Mutations of a minibinder against a Xanthobacteraceae DUF2190 family protein

Target, the DUF2190 family protein: MTLIGKARLKGFGRLLGAALATVLGTDAALALMPPYVYESARNNAASVLVIAVEKVTPPKREFGNCAVEGTVRTVERGTAYKVGENVTIDVPCATPDALPPIGGTIYQNVPDLKASKFGRAYLDANGKIVLSQYELLAAAP

Starting 90-residue minibinder: SPALRRLVEEFERLEAKYEQVKDNIPPEHEFLYEDLRQAVNLLQGRGPGGEPLENPPDWSPEQRLEMIQALQAEIAQLSVEFDKLIAAMQ

The two are predicted to dock like this:
């Protein structure tokens, strides 16, 4: 369930002042896209891989790409990858101290990503994650 | 649809700004731009590379409008951030 919902103020004119929205705008979930958008991106990804995570290299800043290195455990969709192949996948991530940037990008928590044993990556034809879709998995499905 | 046409035009204006800032853009803004680009493509029945999808999303008119409105808000917010970057580069 996303935290965005329909809680945004509807029907209010631009003259009501941003202060009320600013107080509520610290909730990153208010900026997420509707759930069916992310679901459609996952359904249309060219490749869907379960990887055994071997190393996560975080960005130098509080937000950025985590380079997730691992081995393909399962190919759930696509023909571009094989089981046993070594891959590096750039996954948007943020440190625990970071305030989430505005917008619909989903940032993985750096410690959670580093602690994960498996992940499911949804990739386009160029090997890039679609709509920031990456799932942390506790066990291989 | 007229709403989708407006969204695409708004995204194209954002894209023009992106081209001015892309060598100096913070990663969080680049990620959002890429996600917006992909989401606009999905609304047009296209994949991440712009290719027609074999199985395009079967969204209701209400879902499409909700998505268009959400993307317009995010495009407007990112446009402000790109304007700040463009001004800082001058």
């Amino acid at each position: 369930m996303t935290l965005i919902g329909k809680a945004r103020l509807k029907g209010f004119g631009r003259l009501l002042g941003a202060a009320l929205a600013t107080v509520l705008g610290t909730d990153a979930a208010l900026a997420l896209m509707p759930p069916y958008v992310y679901e459609s991106a996952r359904n249309n990804a060219a490749s869907v891989l379960v990887i055994a995570v071997e190393k996560v290299t975080p960005p130098k800043r509080e937000f950025g790409n985590c380079a997730v290195e691992g081995t393909v455990r399962t190919v759930e969709r696509g023909t571009a990858y094989k089981v046993g192949e070594n891959v590096t996948i750039d996954v948007p991530c943020a440190t625990p101290d970071a305030l989430p940037p505005i917008g619909g990008t989903i940032y993985q928590n750096v410690p959670d990503l580093k602690a994960s044993k498996f992940g499911r990556a949804y990739l386009d034809a160029n090997g890039k994650i679609v709509l920031s879709q990456y799932e942390l998995l506790a066990a291989a499905p | 649809s007229p709403a989708l046409r407006r969204l695409v035009e708004e995204f194209e204006r954002l894209e023009a700004k992106y081209e001015q800032v892309k060598d100096n853009i913070p990663p969080e803004h680049e990620f959002l731009y890429e996600d917006l680009r992909q989401a606009v493509n999905l609304l047009q029945g296209r994949g991440p590379g712009g290719e027609p999808l074999e199985n395009p999303p079967d969204w209701s008119p209400e879902q499409r409008l909700e998505m268009i409105q959400a993307l317009q808000a995010e495009i407007a917010q990112l446009s402000v951030e790109f304007d700040k970057l463009i001004a800082a580069m001058q």

The site comprised a target helix bearing Y36, V37, S40 and A41, loops including M33, T105, L131 and S132, and strand residues such as N65 and P92. The binder met it with helix 2, helix 3 and the loop between them. All structures and binding effects here are predictions, not experimental findings. Each mutant was made from and compared with the current lead, initially the starting design, and mutations were carried forward only where stated.

F31R with A39I, both in helix 2, impaired predicted binding. The F31 ring had rested against target G64, N65, P92, T105 and Y107, whereas arginine hydrogen-bonded to N65 and left G64 and Y107. I39 reached beyond target M33 to V37 and L131, but binder D35, L71 and E74 lost contacts. Neither mutation could be blamed alone.

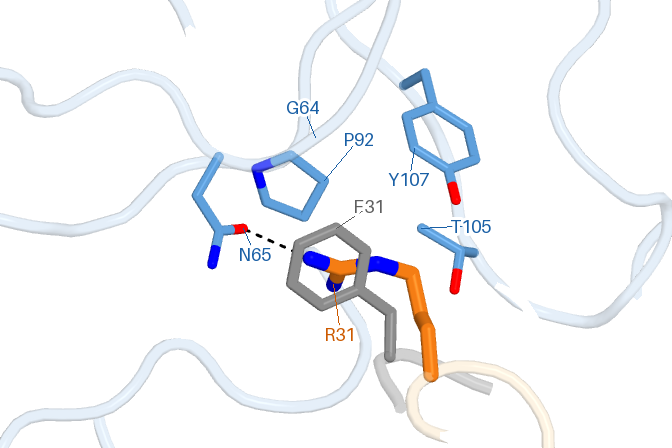
F31R near target N65, P92, T105 and Y107, with the old side chain gray, the new one orange and target residues blue. These views use one predicted model apiece and draw its polar contacts as dashes; some don't hold up in repeat predictions, and the text doesn't count them.

In silico, the affinity of the helix 2 mutant D35N declined sharply. Aspartate had hydrogen-bonded to target T105 and S132, and with asparagine the binder could not be placed reliably. Since the two residues are similar in size, the charge or paired acceptor oxygens of the carboxylate probably mattered.

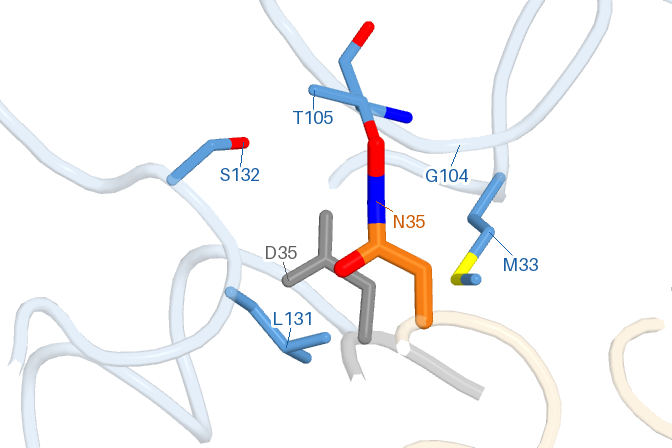
D35N beside target T105, L131 and S132.

The D35S mutation seemed to hurt predicted binding severely. No dependable model of the complex emerged, but serine may have been too short to bridge the hydroxyls of target T105 and S132.

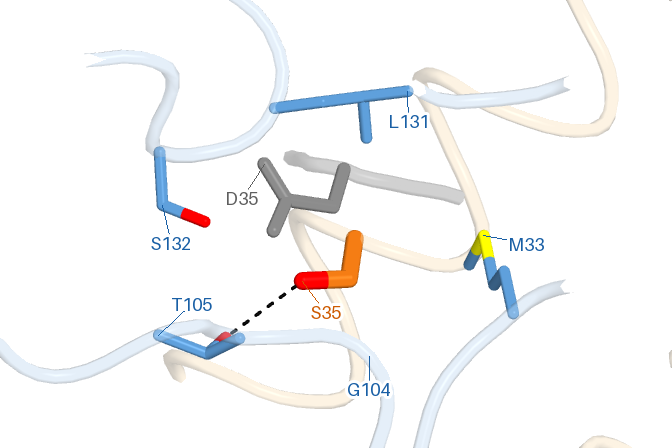
D35S with target T105, L131 and S132.

For D35N combined with L71I in helix 3, the predicted outcome was a loss of affinity. N35 kept the hydrogen bond to target T105 but not to S132, and I71 lost leucine's contact with target M33. The contacts did not explain why the pair fared less badly than D35N alone.

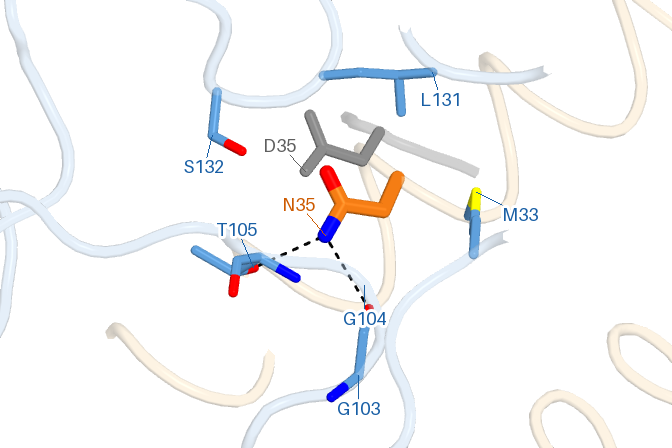
D35N in the double mutant, near target G104, T105 and S132.

When L71D was applied, modelled binding weakened. Aspartate only grazed target M33, and binder D35 lost its hydrogen bond to target S132. A short, charged side chain was probably a poor replacement for leucine against a nonpolar methionine.

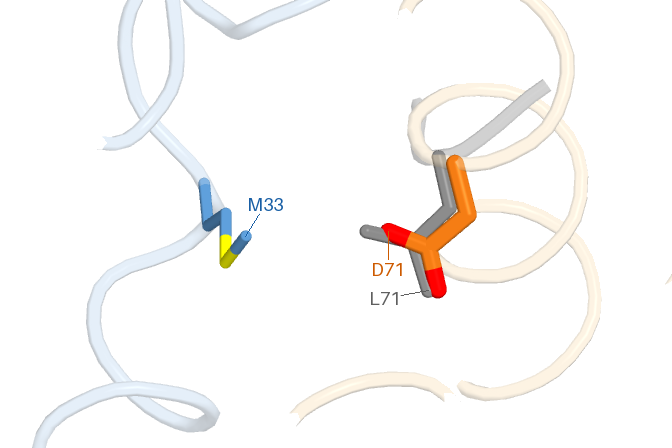
L71D beside target M33.

The effect of F31Q was to lower predicted affinity. Glutamine still touched target P92 and T105, but no longer G64, N65 or Y107. As with arginine, a flexible polar chain appeared unable to cover the surface occupied by a flat aromatic ring.

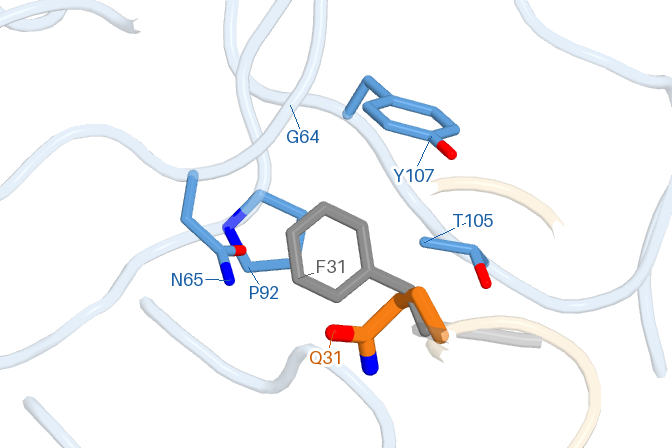
F31Q among target G64, N65, P92, T105 and Y107.

W59N, in the connecting loop, greatly impaired predicted binding. Tryptophan had lain against Y36 and S40 of the target helix. The mutant's binding geometry was uncertain, so the loss of that broad packing surface was only a likely cause.

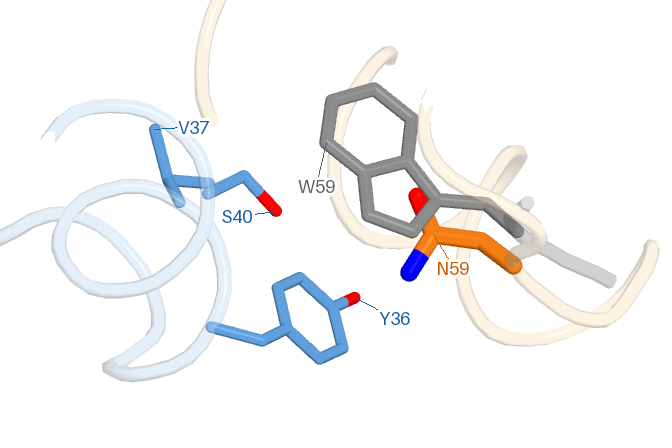
W59N near target Y36, V37 and S40.

In silico, the affinity of the F31H and D35E double mutant fell far below that of the current lead. It gave no trustworthy bound structure. The smaller, more polar ring may have packed poorly near target Y107, or the longer acid may have overshot target T105 and S132; the effects were not separated.

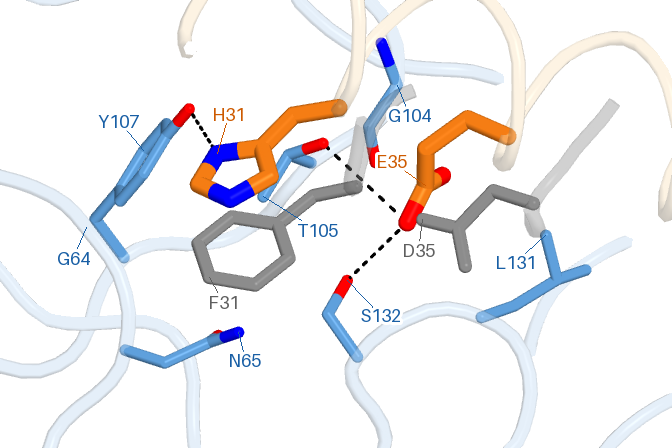
F31H and D35E with target N65, T105, Y107 and S132.

The G49I mutation in the connecting loop seemed to help predicted binding greatly. Glycine had made no stable target contact, whereas isoleucine leaned on target D124, and neighbouring binder P48 gained contact with target V130. The added side chain plausibly extended the packed surface. This mutant became the current lead.

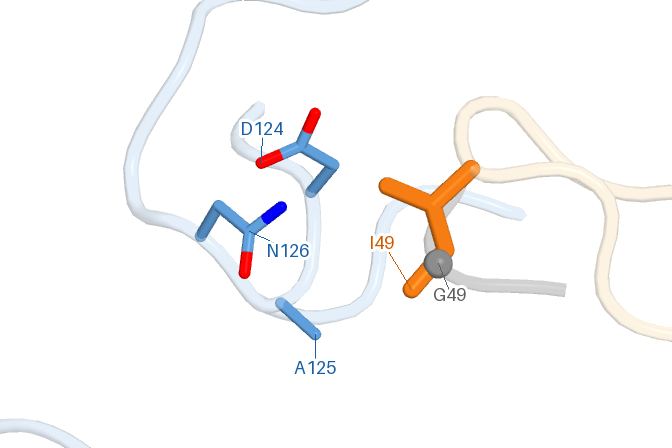
G49I beside target D124, A125 and N126.

For A70Y in helix 3, the predicted outcome was essentially unchanged affinity. Alanine had only brushed target P34, while tyrosine contacted target A31, L32 and M33 and hydrogen-bonded to the backbones of A31 and G104. Binder D35 gained a bond to the target T105 backbone but lost that to S132, and binder F31 and L32 lost backbone bonds to T105. Gains and losses may have cancelled, and alanine was retained.

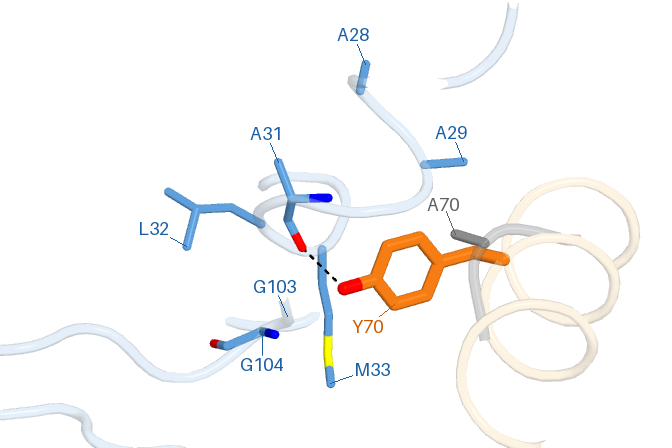
A70Y among target A31, L32, M33 and G104.

When W59M and E66L were applied together, modelled binding weakened markedly. W59 had packed against target Y36 and S40, while E66 in helix 3 had touched target P34 and hydrogen-bonded to Y36. Replacing both partners of that tyrosine may have been costly, although the mutant could not be positioned with confidence.

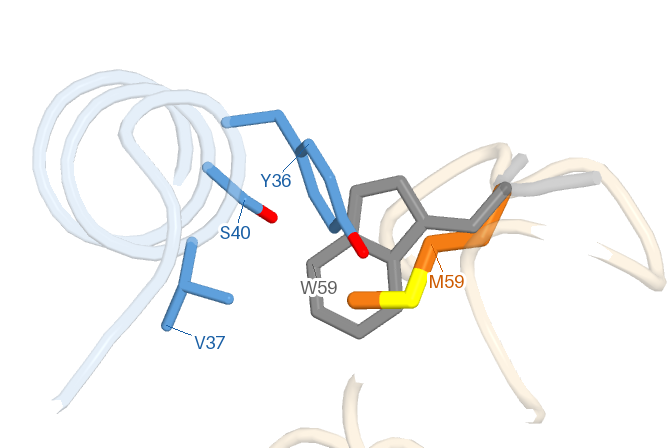
W59M near target Y36, V37 and S40.

The effect of L42E in helix 2 was to lower predicted affinity steeply. Leucine had covered target A41, whose methyl group offers nothing to compensate for burying a charge. That explanation remained tentative, as the mutant's placement was unresolved.

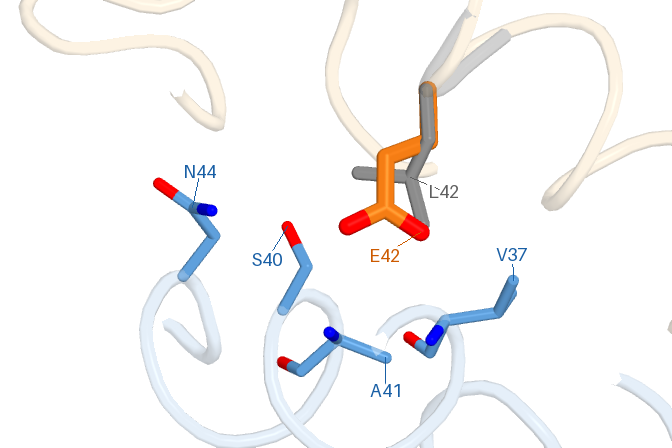
L42E, laid onto the earlier design's pose, near target V37, S40, A41 and N44.

M67L in helix 3 improved predicted binding. Leucine kept methionine's contact with target V37 and added target P34. Its branched, less flexible side chain probably fitted this nonpolar patch better. The mutation joined G49I in the current lead.

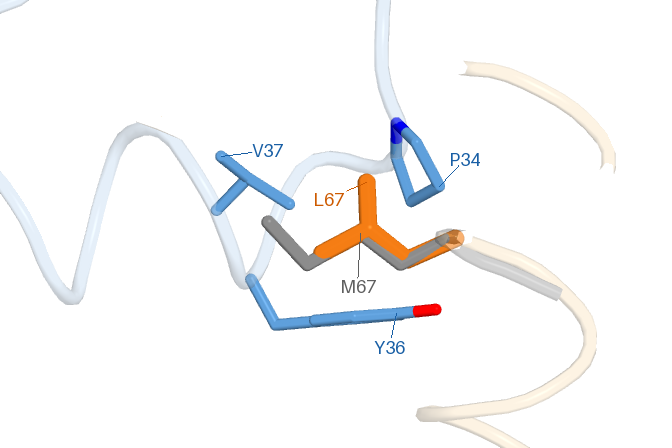
M67L with target P34, Y36 and V37.

In silico, affinity declined for E28N with Q38E, both in helix 2. N28 stayed against target F63 and P101 but lost the salt bridge to target R61. E38 preserved glutamine's hydrogen bond to the target L131 backbone while bringing a negative charge near target D124. A new salt bridge from binder E34 to target K128 apparently did not offset these and other changes, including loss of the bond between binder D35 and target S132.

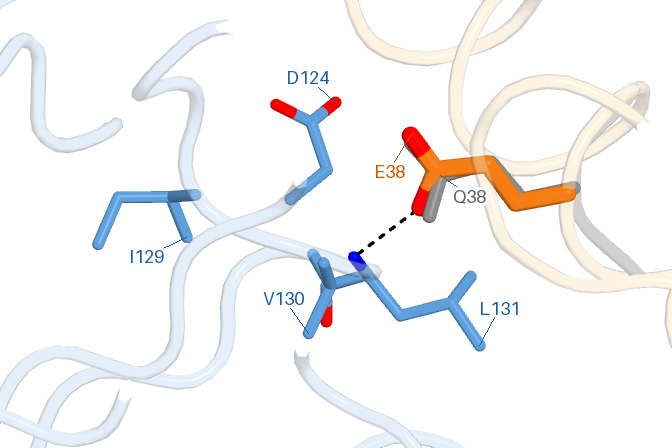
Q38E beside target D124, I129, V130 and L131.

The paired W59I and L67V mutations seemed to hurt predicted binding. In the current lead, W59 spanned target Y36, V37 and S40, but isoleucine reached only Y36. V67 still touched target P34 and V37, while binder Q63 and E66 lost their hydrogen bonds to target Y36. Together, the smaller side chains may have loosened the fit around the target helix.

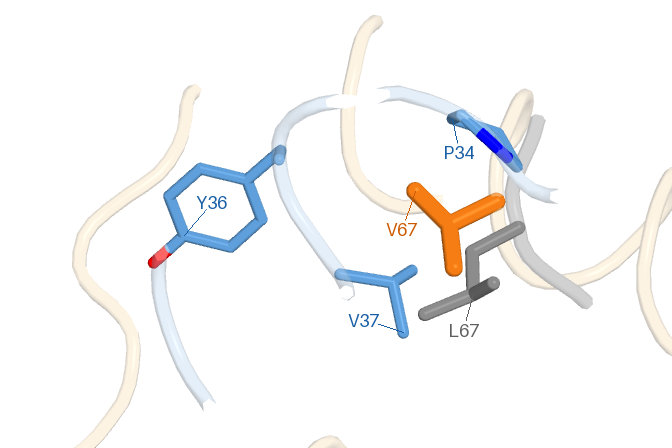
L67V near target P34, Y36 and V37.

For D35M, the predicted outcome was a loss of affinity. Methionine lay against target M33, G104, T105 and L131 but gave up the hydrogen bonds to T105 and S132, and binder P27, F31 and L32 shed contacts. Wider packing at this position apparently could not replace the polar interactions.

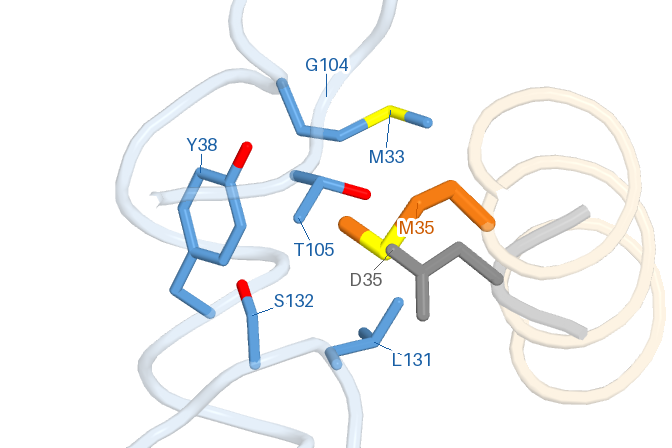
D35M among target M33, G104, T105, L131 and S132.

When D35Q was applied, modelled binding weakened. Glutamine hydrogen-bonded to the target G104 backbone instead of T105 and S132, and binder P27, L42 and L67 lost packing. Like the other replacements at position 35, it suggested that both the length and the charge of aspartate suited the site.

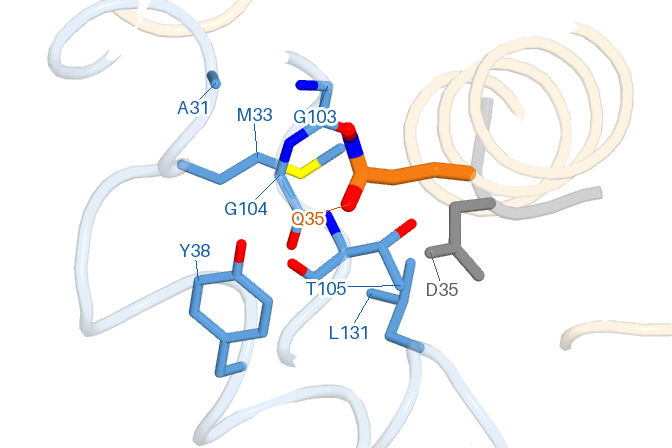
D35Q with target M33, G104, T105 and L131.

The effect of Q38E with the loop mutation P48A was to raise predicted affinity. E38 again bonded to the target L131 backbone, close to the like charge of target D124. A48 kept contact with target V130 but left D124, and binder D35 gained a hydrogen bond to the target S132 backbone. Removing proline may have let the loop settle differently, but neither mutation was tested alone, and Q38E had also appeared in an unfavorable pair. Both were carried into the current lead.

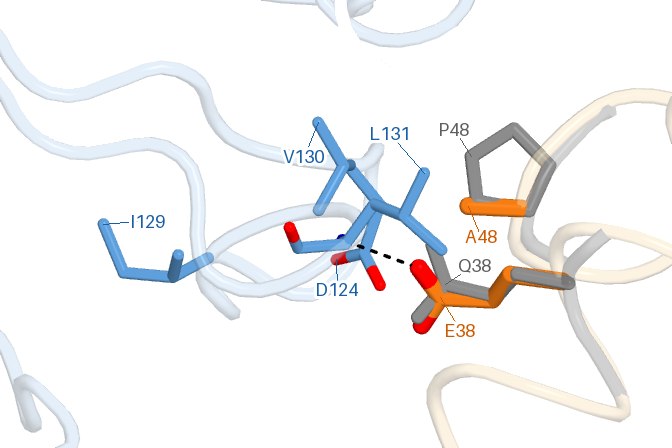
Q38E and P48A beside target D124, I129, V130 and L131.

The best design overall carried Q38E, P48A, G49I and M67L. Its interface was modelled with confidence, and it was predicted to bind far better than the starting design.

Final sequence: SPALRRLVEEFERLEAKYEQVKDNIPPEHEFLYEDLREAVNLLQGRGAIGEPLENPPDWSPEQRLELIQALQAEIAQLSVEFDKLIAAMQ

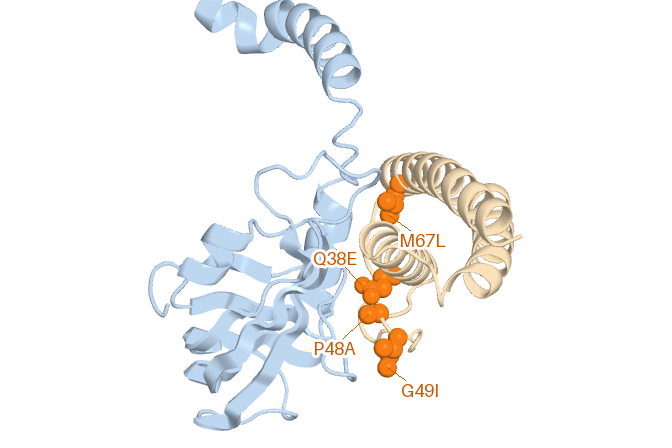
The whole final complex, with the target pale blue, the binder pale orange and side chains that differ from the start as orange spheres.

On binder helix 2, the predictions favored aspartate at 35 to hydrogen-bond with target T105 and S132, phenylalanine at 31 to cover the surface around target P92 and Y107, and leucine at 42 against target A41. In the loop, they favored tryptophan at 59 along the target helix and isoleucine over glycine at 49. On helix 3, they favored leucine at 67 against target P34 and V37, and at 71 against target M33.

Support for the binder E28 salt bridge to target R61, the binder E66 hydrogen bond to target Y36, and the pairing of binder E38 with A48 came only from double mutants. The predictions argued against replacing binder D35, putting acids at the nonpolar positions 42 and 71, or exchanging the aromatics at 31 and 59 for smaller or more polar residues. Added contacts brought no predicted gain when the existing hydrogen bonds around target T105 and S132 were lost along the way.